The target was a C-type lysozyme inhibitor domain-containing protein from Deinococcus.

Target sequence: MKFAAAAMTLLALTPVAAAGGGPPASGTSRTLHYTCGGGQRISATYATFRRGGPTFVVLTWRGRQYGLAEALSASGARYASLAGPEGARGGLEWWEHQGEATLSTFVGTDTGQTRALLTGCRAGR

Starting nanobody (VHH), numbered sequentially along the chain: QLQLVESGGGLVQAGGSMRLSCAASRNISKYTVGWHRQAPGKQRELVAKIDGGSTLYADSVKGRFTISRDNTKNTVYLQMNSLKVEDTAVYYCAAAENGLIIAYWGQGTQVTVSS

The predicted pose of the binder on its target:
Amino acid sequence: MKFAAAAMTLLALTPVAAAGGGPPASGTSRTLHYTCGGGQRISATYATFRRGGPTFVVLTWRGRQYGLAEALSASGARYASLAGPEGARGGLEWWEHQGEATLSTFVGTDTGQTRALLTGCRAGR
Amino acid sequence: QLQLVESGGGLVQAGGSMRLSCAASRNISKYTVGWHRQAPGKQRELVAKIDGGSTLYADSVKGRFTISRDNTKNTVYLQMNSLKVEDTAVYYCAAAENGLIIAYWGQGTQVTVSS
Repeated sequence: MKFAAAAMTLLALTPVAAAGGGPPASGTSRTLHYTCGGGQRISATYATFRRGGPTFVVLTWRGRQYGLAEALSASGARYASLAGPEGARGGLEWWEHQGEATLSTFVGTDTGQTRALLTGCRAGR
Repeated sequence: QLQLVESGGGLVQAGGSMRLSCAASRNISKYTVGWHRQAPGKQRELVAKIDGGSTLYADSVKGRFTISRDNTKNTVYLQMNSLKVEDTAVYYCAAAENGLIIAYWGQGTQVTVSS
């Protein structure tokens, strides 16, 4: 962009999920930019504040930001919030699995039921 | 603040057994505790979890691994039998609030299964 348009900065960005990654180093963050089905875009900033603490993610989507906390996941990385944007009923879930991510909203009062909002999200640079 | 420390990892031959321990610095009976693993080049995956009296296992380890909890020692165990080379990974324990949101991770212990 107008700032740091030097190619060096872009080469320093590594995906948090690449190569079976652990969380970001304590006190740091990393941002990944995703392109999803239908050409929609979303950005995810992953942050870890304390060694041994969970990772948090801030999603930037349609000009708004949503905070999610790391959640138990059978496979891949899962982040959840109990509050979501207008039109998302019970909150948001960001689930990363095998190089792909899905943004979903919870349906009803049960966090076990979701409806996809964005699918096929893949990180670029 | 609660600290989780994994121990018991090391080198073992295929077909062997090993027990991992996740020792907590204080009572963990209210937490769901999960054992996870991360093999080189792969995402971390849940292996087993225990929540009160309920347990759940990944299909890849069902019948071979057993998770258990000793509340008098604030420790959760993972007994691993019939080990395969594919079980080679760093094993992590995690404590989650409300059965869902992770509050603490351990530092991990390496398990290497040689053929």

All structures and binding outcomes were computed, and none was measured.

## Variant 1

The starting nanobody received Thr32→Glu/Leu100→Asn/Ile102→Leu. Thr32, in CDR1, had rested against target Leu72. In CDR3, Leu100 had contacted target Ala71, and Ile102 target Glu70, Ala71 and Leu72; their backbones had hydrogen-bonded to those of Leu72 and Glu70, respectively.

What these changes did was greatly reduce predicted binding, and the starting sequence remained the working design. No reliable binding pose emerged. Polar groups may have suited the nonpolar Ala71–Leu72 patch poorly, although no single change could be blamed.

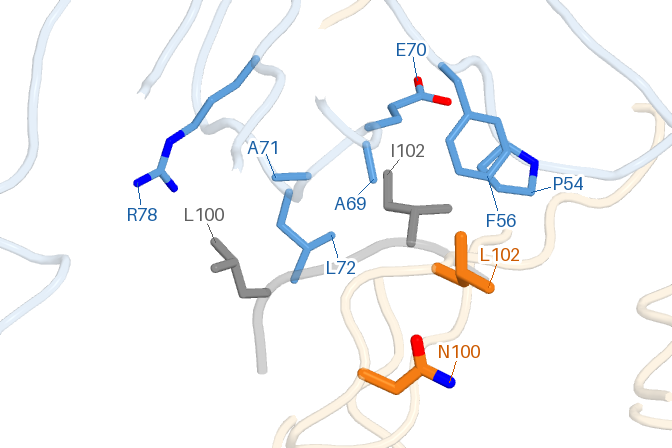
Ile102→Leu/Leu100→Asn overlaid on the earlier pose, with old side chains gray, new ones orange and target residues, including Glu70, Ala71 and Leu72, blue. Dashes in these pictures mark polar contacts in a single prediction; the discussion ignores those that don't recur across predictions.

## Variant 2

Gly99→Pro/Ile101→Val/Ile102→Leu altered CDR3. Gly99 had grazed target Leu72, and Ile101 target Ala69, Glu70, Ala71 and Ala80, whereas Ile102 had been closely packed.

The main finding was that this combination severely weakened the modelled interaction, and it was dropped. The nanobody could not be placed with confidence. Proline may have restricted the loop, or leucine may have fitted poorly at position 102.

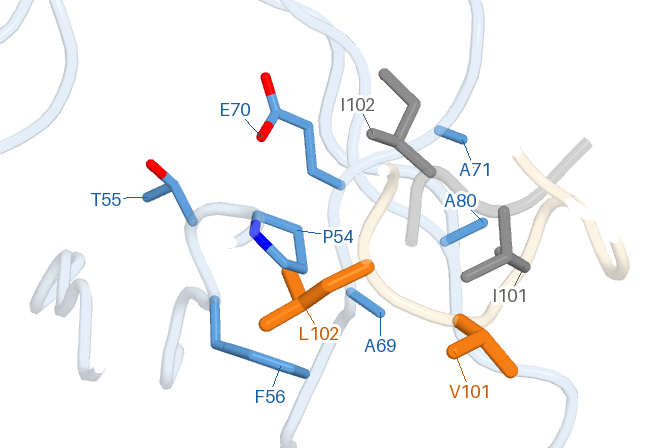
Ile102→Leu/Ile101→Val superimposed on the earlier pose near target Ala69, Glu70 and Ala80.

## Variant 3

Leu100→Ile/Ile101→Leu/Ile102→Val exchanged the aliphatic CDR3 residues that had run along target residues 69–72.

Should these changes be made, the prediction indicated, recognition would deteriorate sharply, so none was kept. The pose was uncertain. Since every replacement was nonpolar, side-chain size and branching probably mattered as well as hydrophobicity.

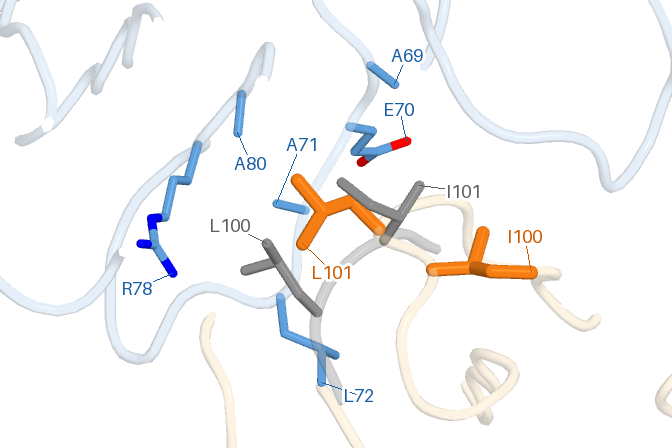
Leu100→Ile/Ile101→Leu overlaid on the earlier pose beside target Ala71, Leu72 and Ala80.

## Variant 4

Ile102→Trp enlarged the binder side chain that had lain against target Glu70, Ala71 and Leu72.

What tryptophan did was cut predicted binding steeply, and isoleucine stayed. No dependable contacts could be assigned. The indole was plausibly too bulky for a site where the backbones had approached closely enough to hydrogen-bond.

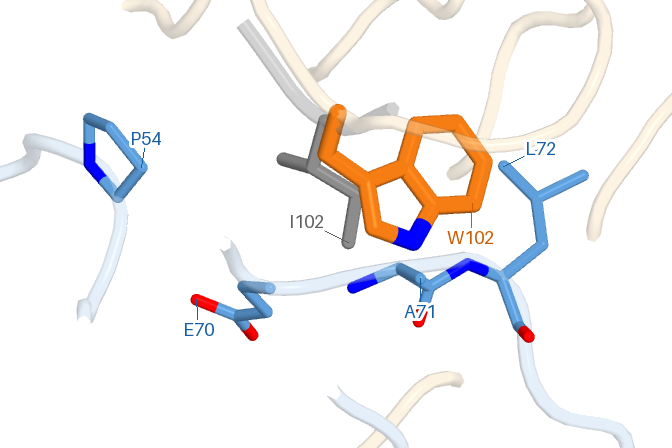
Ile102→Trp with target Pro54, Glu70, Ala71 and Leu72.

## Variant 5

Ala96→Leu/Leu100→Glu/Ile101→Val was introduced into CDR3, where Ala96 had contacted target Leu72, Leu100 had met target Ala71, and Ile101 had only skimmed the surface.

The key result was a much weaker predicted interaction, and the set was discarded. The complex had no well-defined arrangement. Crowding at position 96 and a carboxylate against nonpolar surface at position 100 were both possible causes.

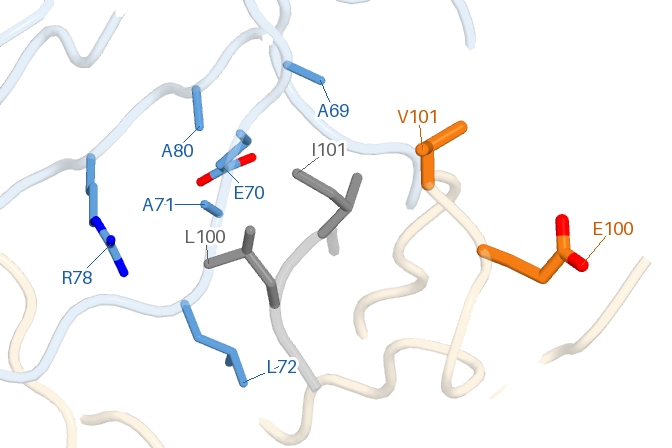
Ile101→Val/Leu100→Glu mapped onto the earlier pose near target Ala71, Arg78 and Ala80.

## Variant 6

Gly99→Pro/Leu100→Thr/Ile102→Leu replaced the binder glycine that had brushed target Leu72 and the side chains covering target Ala71.

With these changes, recognition was expected to deteriorate greatly, and the working design stood. No trustworthy pose was obtained. Threonine offered less nonpolar surface, but the other changes had also appeared in variant 2 and might have sufficed for the loss.

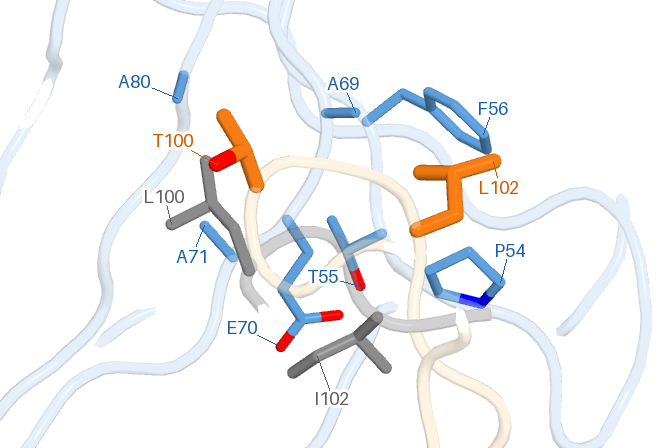
Leu100→Thr/Ile102→Leu overlaid on the earlier pose near target Pro54, Glu70 and Ala71.

## Variant 7

Thr32→Ser removed a methyl group from the CDR1 residue that had leaned on target Leu72.

What this did was reduce predicted binding, plainly though less than the preceding variants, and threonine was retained. The binding geometry became uncertain. Because serine preserved the hydroxyl, the methyl probably helped to enclose Leu72 or to maintain the local conformation.

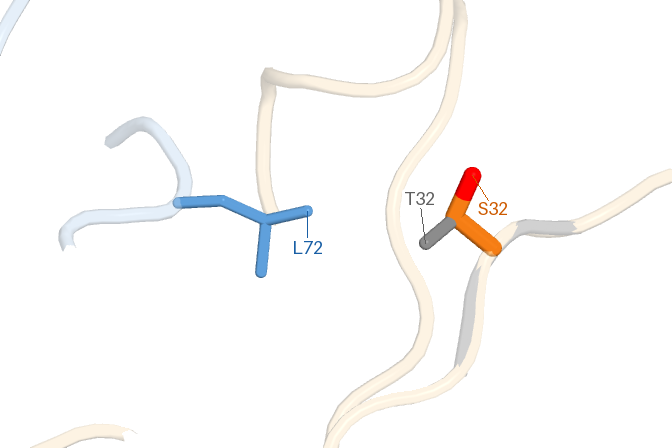
Thr32→Ser superimposed on the earlier pose beside target Leu72.

## Variant 8

Leu100→Asn/Ile101→Val/Ile102→Pro changed the CDR3 segment that had paired with the backbone of target Glu70 and Leu72.

The central observation was that the modelled interaction weakened drastically, and the changes were set aside. No credible placement was found. Proline, lacking an amide hydrogen, may have disrupted the pairing, while asparagine may have given up nonpolar contact with target Ala71.

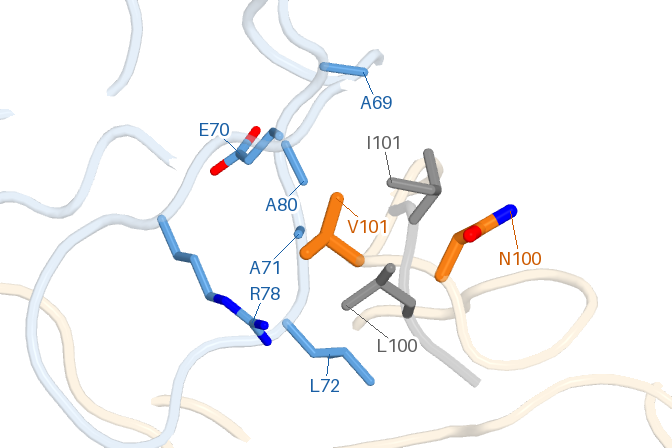
Leu100→Asn/Ile101→Val mapped onto the earlier pose near target Ala69, Ala71 and Leu72.

## Variant 9

Gly99→Asp/Ile102→Thr/Ala103→Leu involved binder Ile102, which had lain along target residues 70–72, and Gly99 and Ala103, which had lightly touched target Leu72 and Pro54, respectively.

Were this set adopted, predicted recognition would decline steeply, so it was not carried forward. Its contacts could not be established. Threonine kept isoleucine's β-branching but was smaller and more polar, a possible liability that could not be separated from the flanking changes.

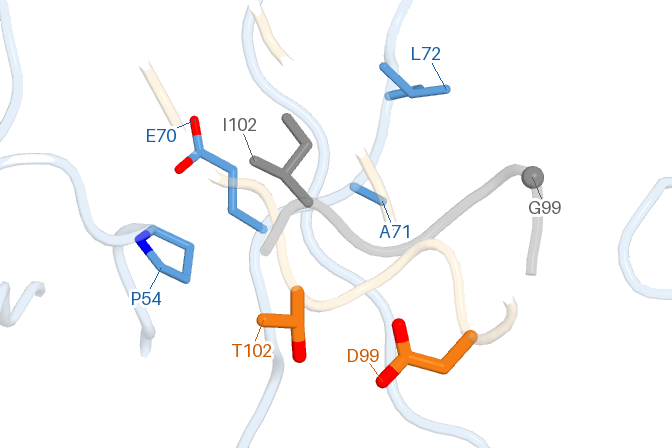
Ile102→Thr/Gly99→Asp overlaid on the earlier pose with target Pro54, Glu70 and Leu72.

## Variant 10

Ile102→Pro was made alone, at the binder residue whose main chain had hydrogen-bonded to that of target Glu70.

What proline did was lower predicted binding by a wide margin, and it was rejected. The pose was again unreliable. This change was thus sufficient for a large loss without the others in variant 8, probably because it removed both a backbone donor and isoleucine's packing surface.

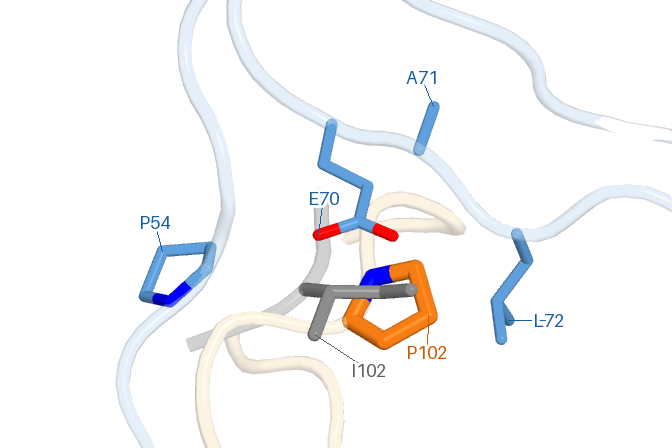
Ile102→Pro superimposed on the earlier pose beside target Glu70, Ala71 and Leu72.

## Variant 11

Leu100→Trp placed a large aromatic group where the binder's leucine had contacted target Ala71.

The point to note was that the predicted interaction stayed about the same, so leucine remained. Trp100 kept the Ala71 contact and the backbone bond to target Leu72, and reached target Ala80, Phe106 and Thr111. Elsewhere, binder Gln43 met target His97, and the backbone of binder Ala103 hydrogen-bonded to target Arg50. The site appeared to have room for a ring, but the added contacts did not explain the absence of a gain.

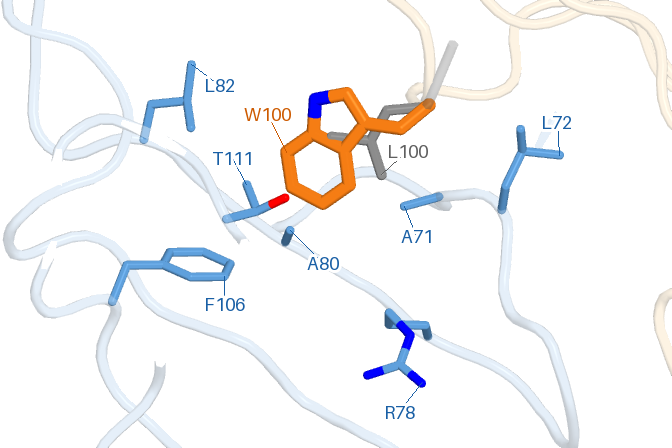
Leu100→Trp with target Ala71, Ala80, Phe106 and Thr111.

## Variant 12

Leu100→Phe put a smaller aromatic ring at the same binder position, where leucine had covered target Ala71 and paired with the backbone of target Leu72.

With this change, recognition was predicted to improve, and the variant became the working design. Phe100 preserved those interactions and also lay against target Arg78, Ala80, Phe106 and Thr111. The phenyl ring may have fitted this largely nonpolar patch better than the indole, which had not packed against Arg78.

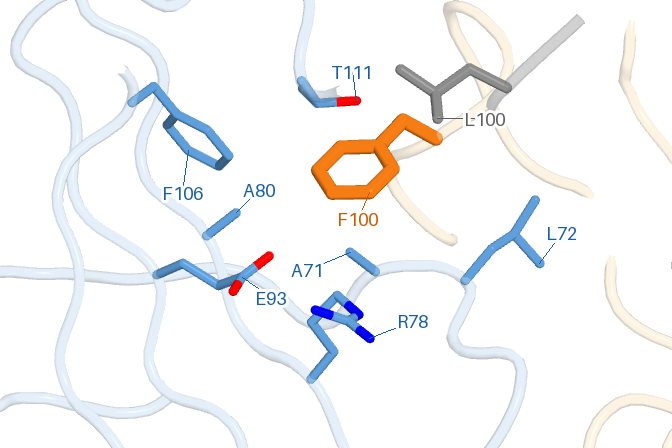
Leu100→Phe with target Ala71, Arg78, Ala80, Phe106 and Thr111.

## Variant 13

Ile102→Tyr was added to the Phe100 design, replacing the side chain seated against target Glu70, Ala71 and Leu72.

What tyrosine did was sharply reduce predicted binding, and it was not retained. No convincing complex resulted. Together with variant 4, this suggested that position 102, unlike position 100, had little room for an aromatic ring.

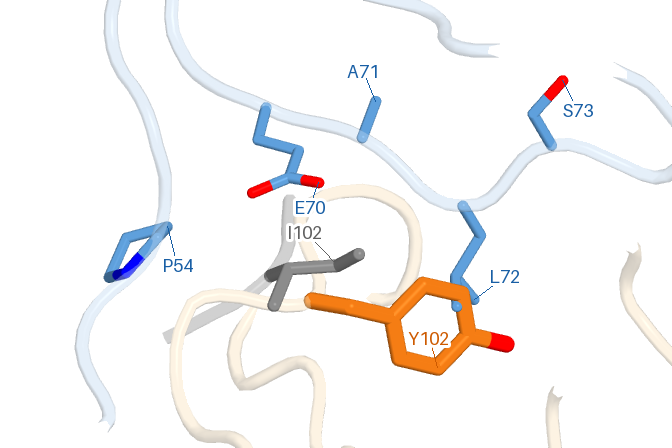
Ile102→Tyr overlaid on the earlier pose near target Pro54, Glu70 and Leu72.

## Variant 14

Phe100→Lys/Ile101→Met/Ile102→Arg replaced the binder ring beside target Arg78 and Phe106, the loosely engaged Ile101, and Ile102 on target residues 70–72.

The principal result was a far weaker computed interaction, leaving the Phe100 design in place. The nanobody's position was unresolved. Long cationic side chains probably substituted poorly for nonpolar packing, even with the acidic target Glu70 nearby.

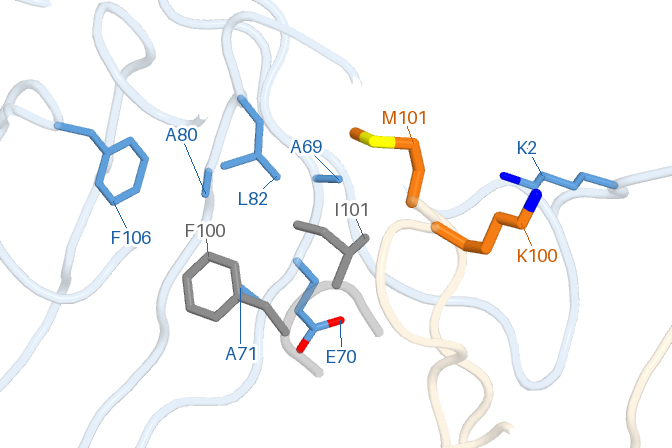
Phe100→Lys/Ile101→Met mapped onto the earlier pose near target Ala71, Ala80, Leu82 and Phe106.

## Variant 15

Phe100→Leu/Ile101→Phe/Tyr104→Gln restored the original leucine and altered two other CDR3 residues. Phe100 had occupied the patch around target Ala71 and Arg78, Ile101 had made only glancing contacts, and Tyr104 had rested on target Arg50.

Should these changes be made together, the prediction showed, recognition would improve greatly, and this became the working design. Leu100 contacted target Ala71, Leu82 and Thr111 and kept its backbone bond, while Phe101 settled onto target Ala69, Ala80 and Leu82. Gln104 hydrogen-bonded to target Arg50 and the backbone of Arg51 and Gly52, also lying against Gly52. Binder Gln1 gained packing and a hydrogen bond with Arg50, and binder Gln43 met target His97.

Phe101 probably covered nonpolar surface that isoleucine had scarcely reached, while the glutamine amide suited the polar groups of the target loop. Their separate contributions were not isolated.

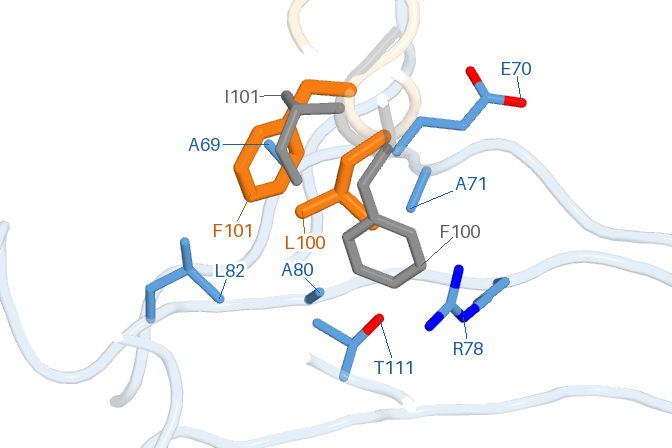
Phe100→Leu/Ile101→Phe with target Ala69, Ala71, Ala80, Leu82 and Thr111.

## Variant 16

Gly99→Asp/Leu100→Ala/Phe101→Asn was applied to the new working design, whose Leu100 and Phe101 had together covered target Ala69, Ala71, Ala80, Leu82 and Thr111.

What the set did was greatly diminish predicted binding, and it was discarded. No pose could be relied upon. Shortening one side chain and making its neighbour polar likely uncovered the hydrophobic patch, and losing glycine may also have strained the loop.

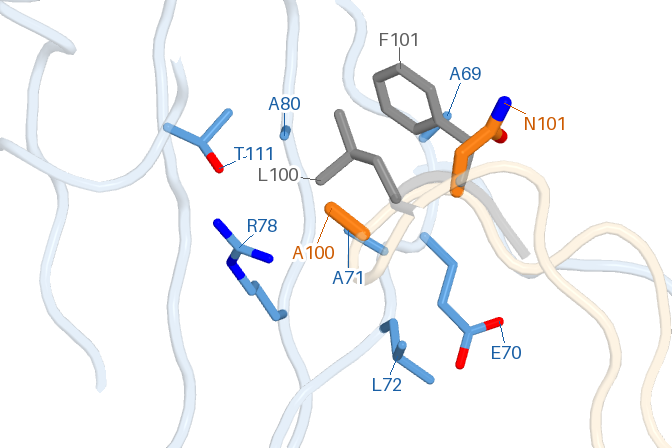
Leu100→Ala/Phe101→Asn overlaid on the earlier pose near target Ala69, Ala71, Ala80 and Thr111.

## Variant 17

Leu100→Glu/Phe101→Leu/Gln104→Lys altered the binder residues that had shared target Leu82 and the glutamine bonded to target residues 50–52.

The essential finding was that the modelled interaction weakened severely, so the working design was unchanged. New contacts could not be defined. Glutamate on nonpolar surface, the missing ring, and lysine near the positively charged target Arg50 could each have contributed.

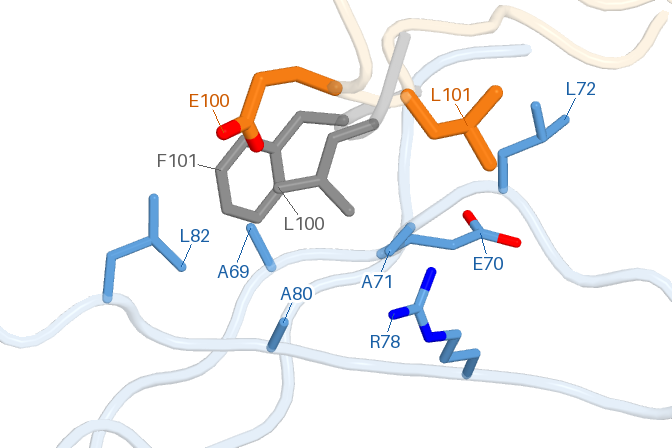
Leu100→Glu/Phe101→Leu superimposed on the earlier pose beside target Ala71, Ala80 and Leu82.

## Variant 18

Ile102→Phe/Ala103→Gln/Gln104→Glu changed consecutive CDR3 residues. Ile102 had contacted target Pro54 and residues 70–72, while Gln104 and the Ala103 backbone had hydrogen-bonded to target Arg50.

With these changes, recognition was expected to deteriorate sharply, and none was adopted. The predicted arrangement was unreliable. Phenylalanine may have crowded position 102, as inferred for other aromatics. Glutamate could in principle attract Arg50, but lacked glutamine's side-chain hydrogen-bond donor.

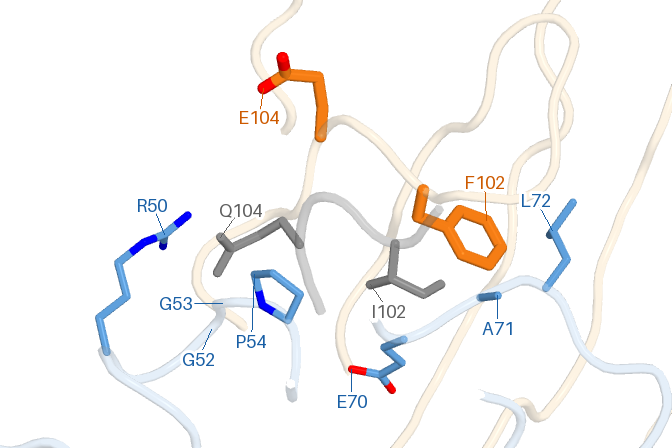
Ile102→Phe/Gln104→Glu with target Arg50, Gly52, Pro54 and Glu70.

## Variant 19

Phe101→Val/Ile102→Leu/Gln104→Tyr replaced binder residues that had engaged, respectively, the target patch of Ala69, Ala80 and Leu82, Pro54 and residues 70–72, and the Arg50–Gly52 loop.

What this combination did was greatly reduce predicted binding, and it was not kept. The pose shifted. Val101 packed only against Ala80, Leu102 kept its backbone bond but no longer packed against Pro54 or Glu70, and Tyr104 found no stable partner. Binder Gln1 lost target Arg50, and binder Gln43 lost target Gly76. New hydrogen bonds from binder Arg44 to the target backbone at Gly52 and Gly53, and contact between binder Tyr92 and Gly52, apparently did not offset the poorer CDR3 fit.

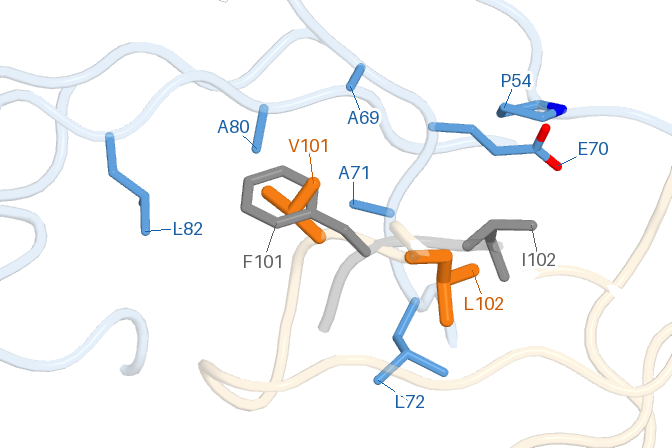
Ile102→Leu/Phe101→Val with target Pro54, Glu70, Ala80 and Leu82.

## Final design and target preferences

The best design was variant 15, which differed from the start by Ile101→Phe/Tyr104→Gln. It was predicted to bind far better, with a confidently modelled interface.

Final sequence: QLQLVESGGGLVQAGGSMRLSCAASRNISKYTVGWHRQAPGKQRELVAKIDGGSTLYADSVKGRFTISRDNTKNTVYLQMNSLKVEDTAVYYCAAAENGLFIAQWGQGTQVTVSS

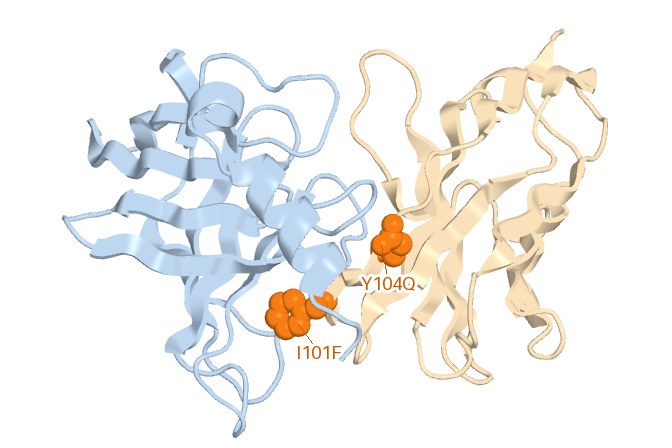
The final complex, with the target pale blue, the binder pale orange and the side chains from Ile101→Phe/Tyr104→Gln as orange spheres.

The predictions favored a CDR3 that paired its backbone with target Leu72 and Glu70 through binder positions 100 and 102. Position 100 suited a sizeable hydrophobic residue: leucine and tryptophan were comparable, and phenylalanine was better alongside Ile101 but untested with Phe101. Position 102 favored isoleucine. The largest gain combined Phe101, over target Ala69, Ala80 and Leu82, with the neutral amide of Gln104 at the target's Arg50–Gly52 loop. In CDR1, threonine was preferred to serine at position 32.

Binder framework residues, never varied, completed the modelled interface. Gln1 engaged target Arg50, Gln43 target His97 and Gln98, Leu46 target Ala74, and Trp105 target Gly52 and Glu70, while Arg44 formed a salt bridge with Glu70.

The predictions argued most directly against proline, tryptophan or tyrosine at binder position 102. Charged or small polar residues at positions 100–102, reshuffled aliphatic branching there, and replacement of Gly99 were also disfavored, although that evidence came only from combined changes.